Interviewer: The target is SoxS, the superoxide response transcriptional regulator of Enterobacterales: MSHQEIINTLTAWIDEHIDQPMNIDVVAKKSGYSKWYLQRMFRTVKRQTLGEYIRQRRLLMAAEALRTTERPIFDIAMDYGYVSQQTFSRVFRREFDRTPTDYRQSA

The starting nanobody, numbered sequentially along its chain, is: EVQLVESGGGLVQTGGSLRLSCTASGSLVFFINLGWYRQVPGTQYELVAGIYLPDRIKYEDSVKGRFTISRDNAKNTLYLQMNSLKPEDTGMYYCAGRIVLSDDESWGQGTQVTVSS

Co-folded model of the target and the binder:
């Protein structure tokens, strides 16, 4: 199995479980690879660290949830690993130049 | 870390068409904004067309109706279809954008578009 195929499989699994505790230790246990080898493969295939990938993916999936569901913003923030709605809103506003509420309502 | 490489520029007569491509070394889905910019020597960069999450597309007024931005996430490629080209469209065209949670914008090295009379 190529590094590309391995990483594609792992990222699909990460996406499916992104609303649960997720870090390099969890992925290493799931995959059976060492943390060092995982980071090397991720840098080769995705040109970033696994931690960077997870943080990016969580924020993007939270943004998708804002647009595709009517779930409370608090619940979305918690599901995607933010310690508080305040922290989520601050990060979101910095990145998207809009609050989660404004983003949800844009058309 | 993510590299952007433009292609498709060239010399074309007024009224002609060109299609620019921008291939990313990583996934395009992570860009919160991604677009085409142009520069005529001695001037500032201008946004030509951009895609902004969730689905917002913006065009410079002078290119509306003539240019179409699109992307193919499976190929990690952003496109700019340029129709009805005019001499004032001449310039260096850059693909650029920012990946979510990244501190810096990613920029390509550019592709030259020259529209002759």

Designer: All the structures and binding effects discussed here are predictions, not measurements.

Interviewer: The first step is L53N/R56Y in the binder's CDR2. L53 rests on target F96 and has a backbone hydrogen bond with target R98, whose positive charge lies near binder R56. Should this raise or lower binding?

Designer: Lower it, the prediction says, so the starting design remains the incumbent. No reliable pose emerges. Polar asparagine may suit F96 poorly, but either replacement could be responsible.

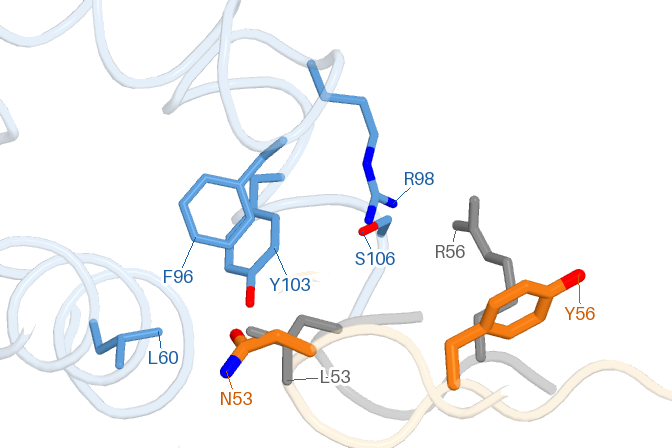
L53N/R56Y near target F96, R98 and Y103, with old side chains gray, new ones orange and target residues blue. These views use one predicted model apiece and draw its polar contacts as dashes; the text follows the consensus of the predictions, so the two can differ.

Interviewer: What does R56W/R98N do to affinity? Binder R56 sits near target R98, while the binder's own R98, in CDR3, forms a salt bridge and a hydrogen bond with target E95.

Designer: It sharply lowers predicted affinity and leaves the pose uncertain. Neutral asparagine cannot keep the salt bridge, though bulky tryptophan may also hurt.

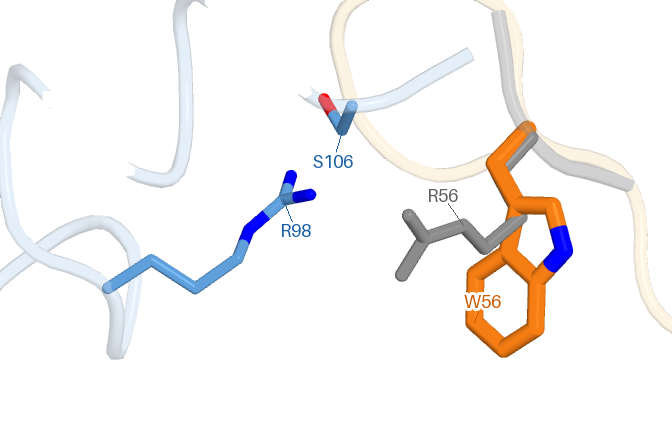
R56W, overlaid on the earlier pose, near target R98 and S106.

Interviewer: Does L53V/P54V make a better or worse binder? L53 contacts target F96 and R98, and P54 lies against target R67 and Y103.

Designer: A far worse one, as modelled, with no dependable placement. Adjacent valines, both branching close to the backbone, may distort a turn that proline supports.

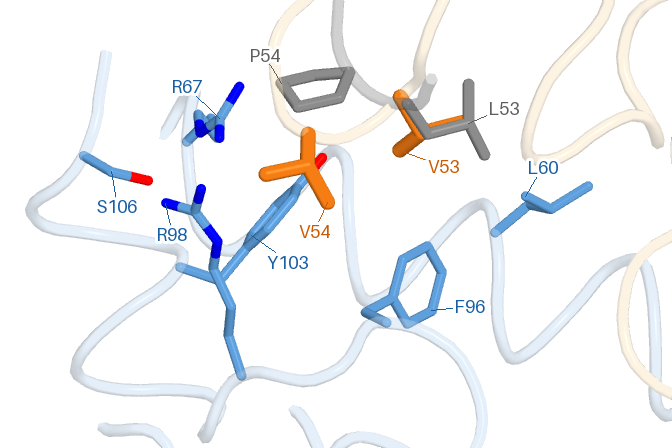
L53V/P54V beside target R67, F96, R98 and Y103.

Interviewer: In CDR1, V29 grazes target L60, and in CDR3, S102 grazes target E95. Is V29I/S102R at least as good as the incumbent?

Designer: Yes, it is predicted to surpass it and becomes the incumbent. I29 brushes target R57 and L60, and R102 brushes target Q48 and Q56. Such faint contacts don't explain the gain.

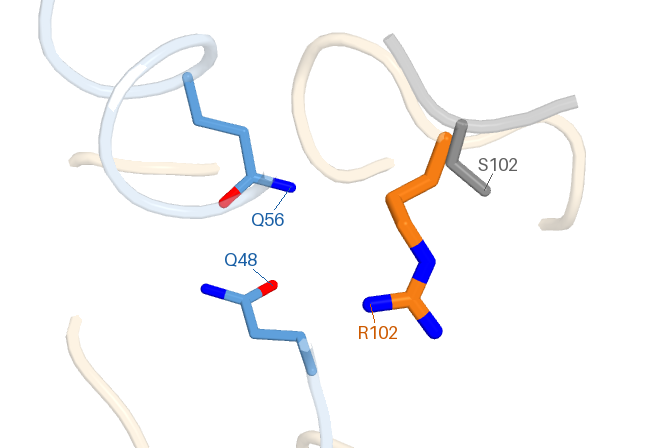
S102R near target Q48 and Q56.

Interviewer: D55 in CDR2 forms a salt bridge with target R67. Would you expect D55E to raise or lower binding?

Designer: Neither; predicted binding is about the same, and the incumbent keeps D55. The longer glutamate finds no lasting contact, suggesting that this bridge contributes little here.

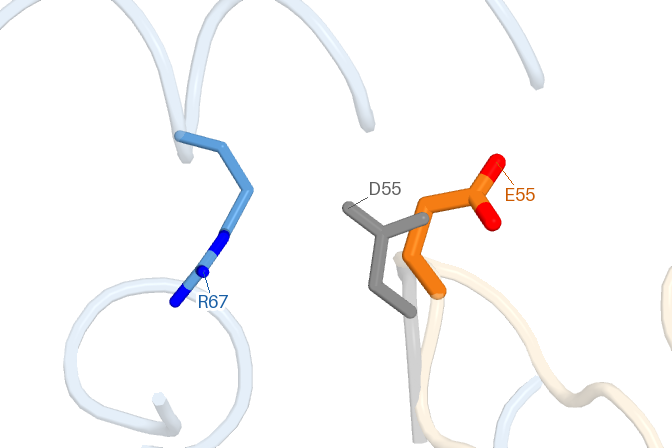
D55E beside target R67.

Interviewer: L101 in CDR3 nestles among target R55, Q56, L59 and E95, with a backbone hydrogen bond to E95. What does L101G do?

Designer: It greatly lowers computed affinity, and no convincing pose remains. Glycine removes the side chain and loosens the backbone, probably costing a hydrophobic anchor.

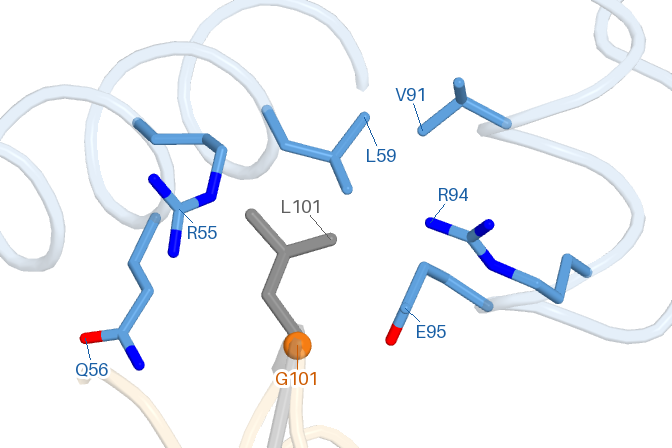
L101G among target R55, Q56, L59 and E95.

Interviewer: Its neighbour V100 touches target Q56, L59 and L60, with a backbone hydrogen bond to Q56. Is V100Y better or worse?

Designer: Far worse in the prediction, with the placement unresolved. Tyrosine's ring is probably too large for this space.

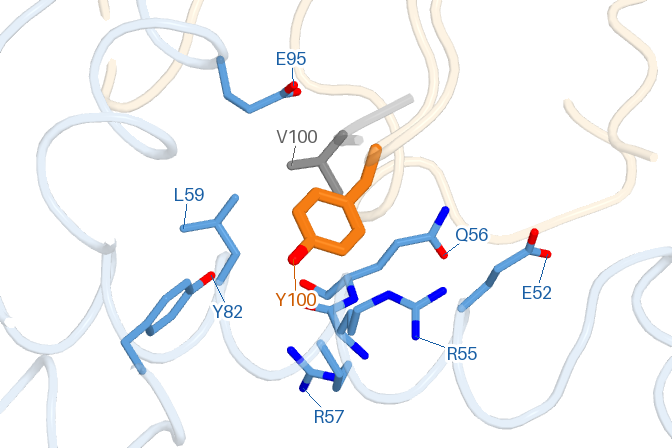
V100Y, superimposed on the earlier pose, near target Q56, L59 and E95.

Interviewer: P54A replaces the CDR2 proline that meets target R67 and Y103. Does it match the incumbent?

Designer: No, it is predicted to fall far short and has no trustworthy pose. This lone replacement suggests that the proline ring matters, for packing, loop shape or both.

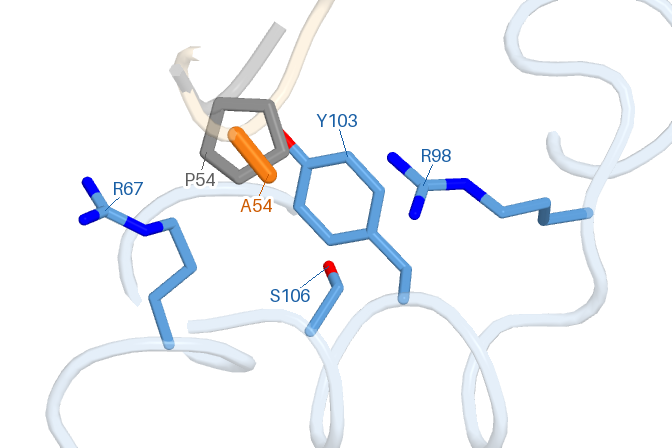
P54A, set on the earlier pose, near target R67 and Y103.

Interviewer: F30 in CDR1 covers target Y53, Q56, R57 and L60, while V100 meets target Q56, L59 and L60. Should F30L/V100I raise or lower binding?

Designer: Raise it, by prediction, and both replacements carry forward. L30 gives up only L60, while I100 keeps valine's contacts and reaches target E95 and F96. Elsewhere, binder S27 gains a hydrogen bond to target K46, I29 settles against target R57, and R102 forms a salt bridge with target E52. Isoleucine's extra carbon plausibly fills spare room, but neither replacement can take sole credit.

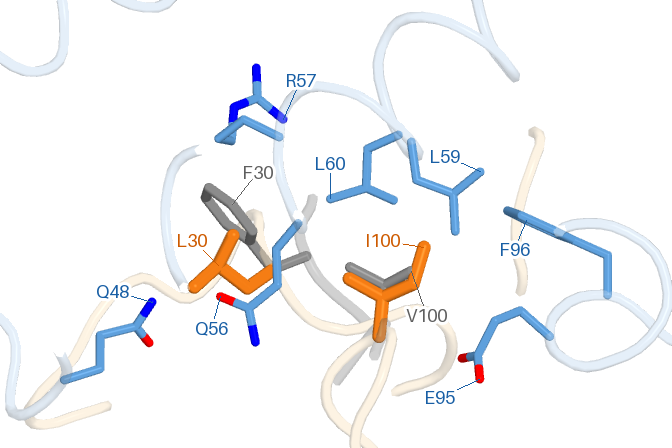
F30L/V100I among target Q56, R57, L59, L60, E95 and F96.

Interviewer: In this incumbent, binder L53 simply leans on target F96. What does L53G do to affinity?

Designer: It raises predicted affinity, giving a new incumbent. G53 makes a backbone hydrogen bond to target R98, which also gains a salt bridge from binder D55 and packing from binder R56. P54 loses its contact with target R67. Glycine's small size and flexibility may let CDR2 settle around target R98.

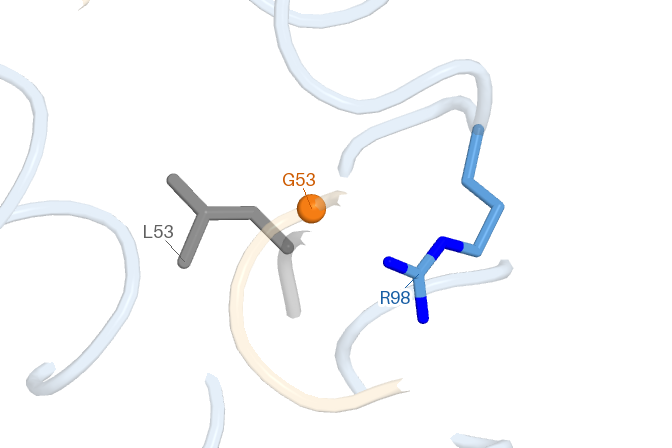
L53G near target R98, with the old binder overlaid on the new pose.

Interviewer: I32 in CDR1 touches target F96, and L101 sits among target R55, Q56, L59 and E95. Is I32V/L101N better or worse?

Designer: Much worse, as computed, with no clear pose. As with glycine, losing leucine's hydrophobic bulk is a likely cause, though shortening I32 may contribute.

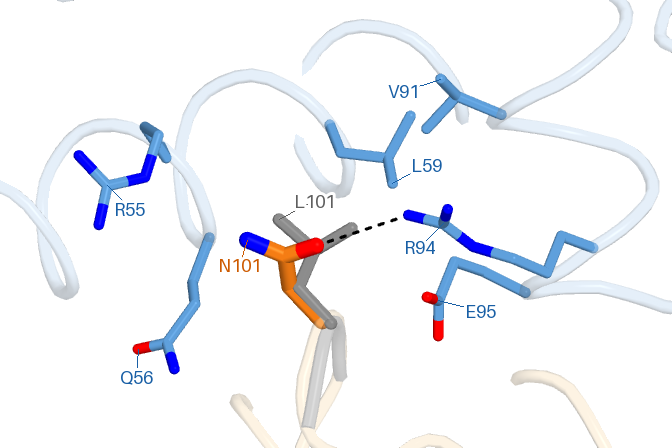
L101N among target R55, Q56, L59 and E95.

Interviewer: G53S/R98S changes the glycine bonded to target R98 and the binder arginine paired with target E95. Does it hold level with the incumbent?

Designer: No, predicted binding falls far below, and the binder cannot be placed reliably. Serine might crowd CDR2, the lost charge pair might weaken CDR3's hold, or both.

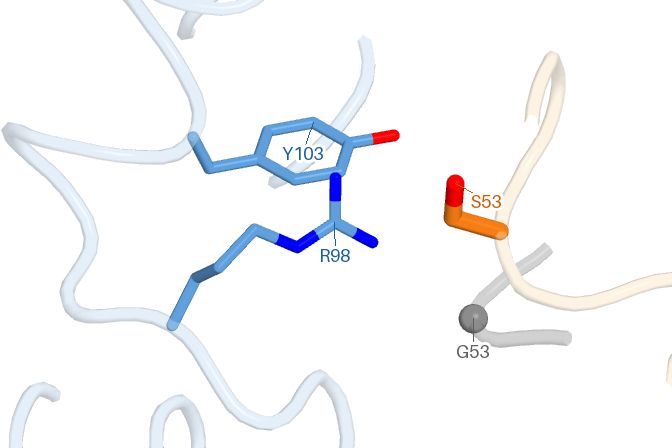
G53S, overlaid on the earlier pose, near target R98 and Y103.

Interviewer: Binder L30 contacts target Y53, Q56 and R57, and binder R56 lies along target R98. Would L30I/R56I raise or lower binding?

Designer: Lower it greatly, in the model. I30 loses target R57, I56 contacts target Y103 instead of R98, and D55 loses its bridge to target R98. Both loops seem to fit less well, so binder R56 may be useful despite the like charge nearby.

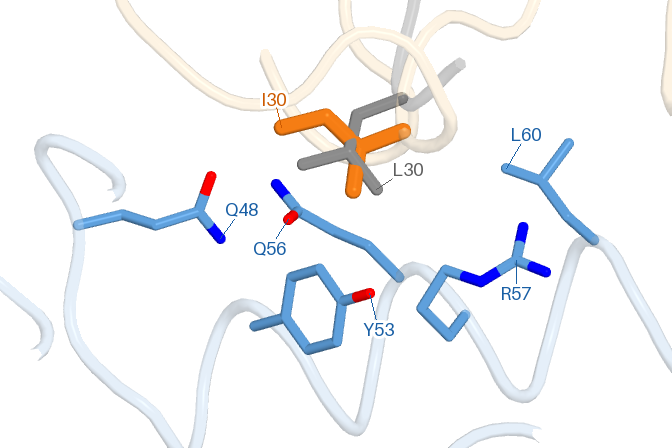
L30I beside target Y53, Q56 and R57.

Interviewer: G26 in CDR1 just skims target K46. What does G26I do to affinity?

Designer: It lowers predicted affinity. I26 only brushes target K46 and Q48, and binder S27 loses its hydrogen bond to K46. The branched side chain may shift the loop while offering little in return.

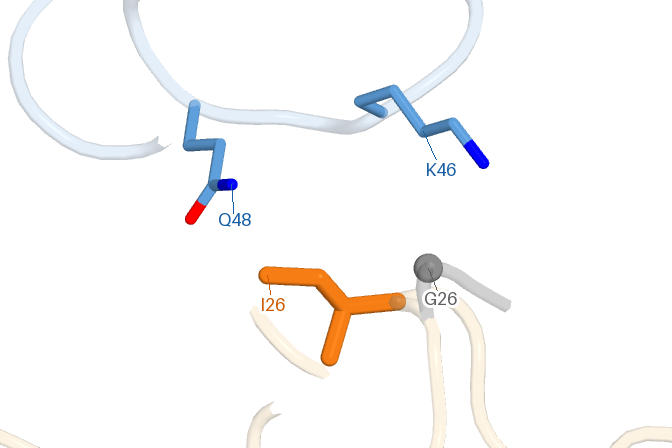
G26I near target K46 and Q48.

Interviewer: G26R/R98K replaces that same glycine near target K46 and the binder arginine bridging to target E95. Is that a better or worse binder?

Designer: A far worse one is predicted, without a settled pose. Arginine may be repelled by target K46 and R47, and lysine, though positive, may miss arginine's geometry at E95. The effects can't be separated.

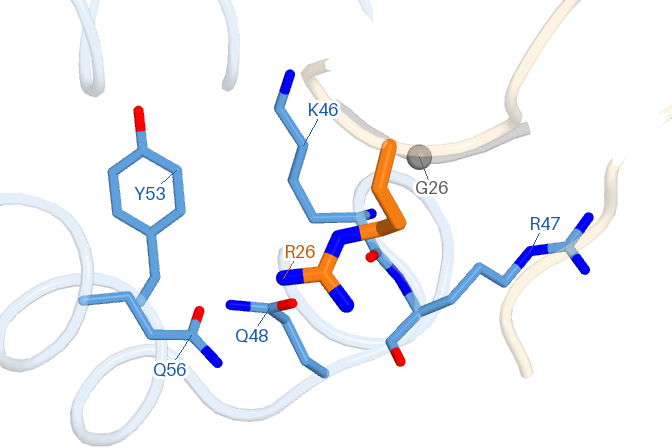
G26R, placed on the earlier pose, near target K46, R47 and Q48.

Interviewer: I29 rests on target R57, and L101 on target R55, Q56, L59 and E95. Does I29V/L101E at least equal the incumbent?

Designer: No, it is expected to fall far short. V29 still touches R57. E101 keeps the L59 and E95 contacts and gains salt bridges to target R55 and R94, but loses Q56. Those bridges may not repay the cost of partly burying a charge beside E95, although I29V could share the blame.

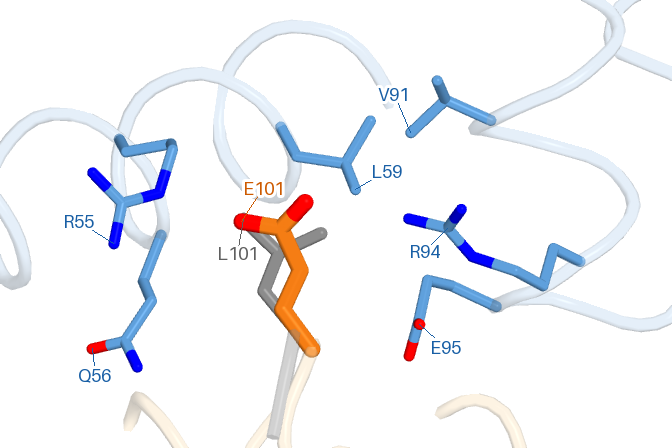
L101E among target R55, L59, R94 and E95.

Interviewer: I29 meets target R57, while I100 spans target Q56, L59, L60, E95 and F96. Should I29F/I100A raise or lower binding?

Designer: Lower it steeply, according to the prediction. F29 adds target Y53 and binder I99 picks up target Q56, but A100 scarcely reaches Q56 and E95. The lost packing and backbone hydrogen bond at position 100 probably outweigh those additions.

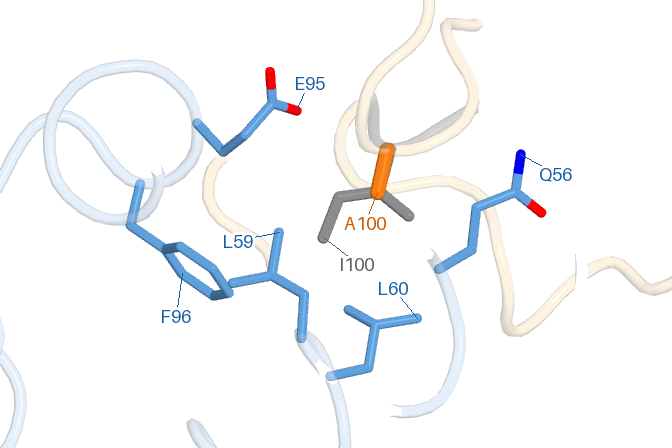
I100A among target Q56, L59, L60, E95 and F96.

Interviewer: Which design is best overall?

Designer: The one carrying V29I/F30L/L53G/V100I/S102R, which has a confidently modelled interface and is predicted to bind far better than the start: EVQLVESGGGLVQTGGSLRLSCTASGSLILFINLGWYRQVPGTQYELVAGIYGPDRIKYEDSVKGRFTISRDNAKNTLYLQMNSLKPEDTGMYYCAGRIILRDDESWGQGTQVTVSS

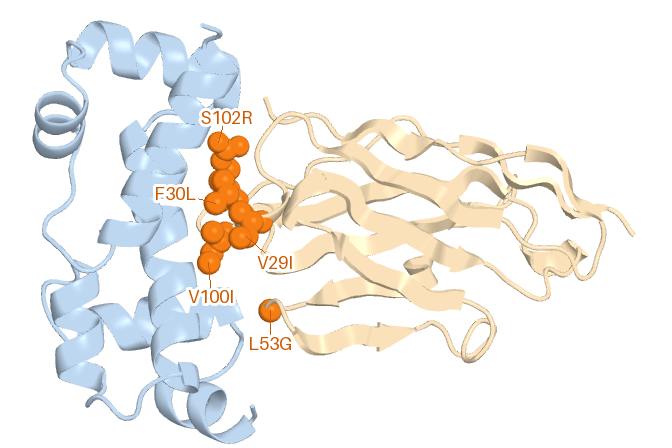
The final complex, with the target pale blue, the binder pale orange and side chains that differ from the start as orange spheres.

Interviewer: What does this target want from a binder?

Designer: The predictions favor medium-sized aliphatic side chains in CDR3, with I100 and L101 against the target surface around Q56, L59 and E95. They also favor keeping binder R98 opposite E95, though it is never replaced alone.

In CDR2, they favor glycine at 53 and proline at 54, with D55 and R56 beside target R98. In CDR1, they favor glycine at 26, where S27 can reach target K46. The best design also sets hydrophobic I29, L30 and I32 against the patch formed by target Y53, R57 and F96, although that evidence comes from paired replacements.

They argue against a large ring or a tiny side chain at binder position 100, a glycine, polar or charged residue at 101, and bulk at 26. Extra salt bridges appear to be a poor substitute for well-fitted hydrophobic packing.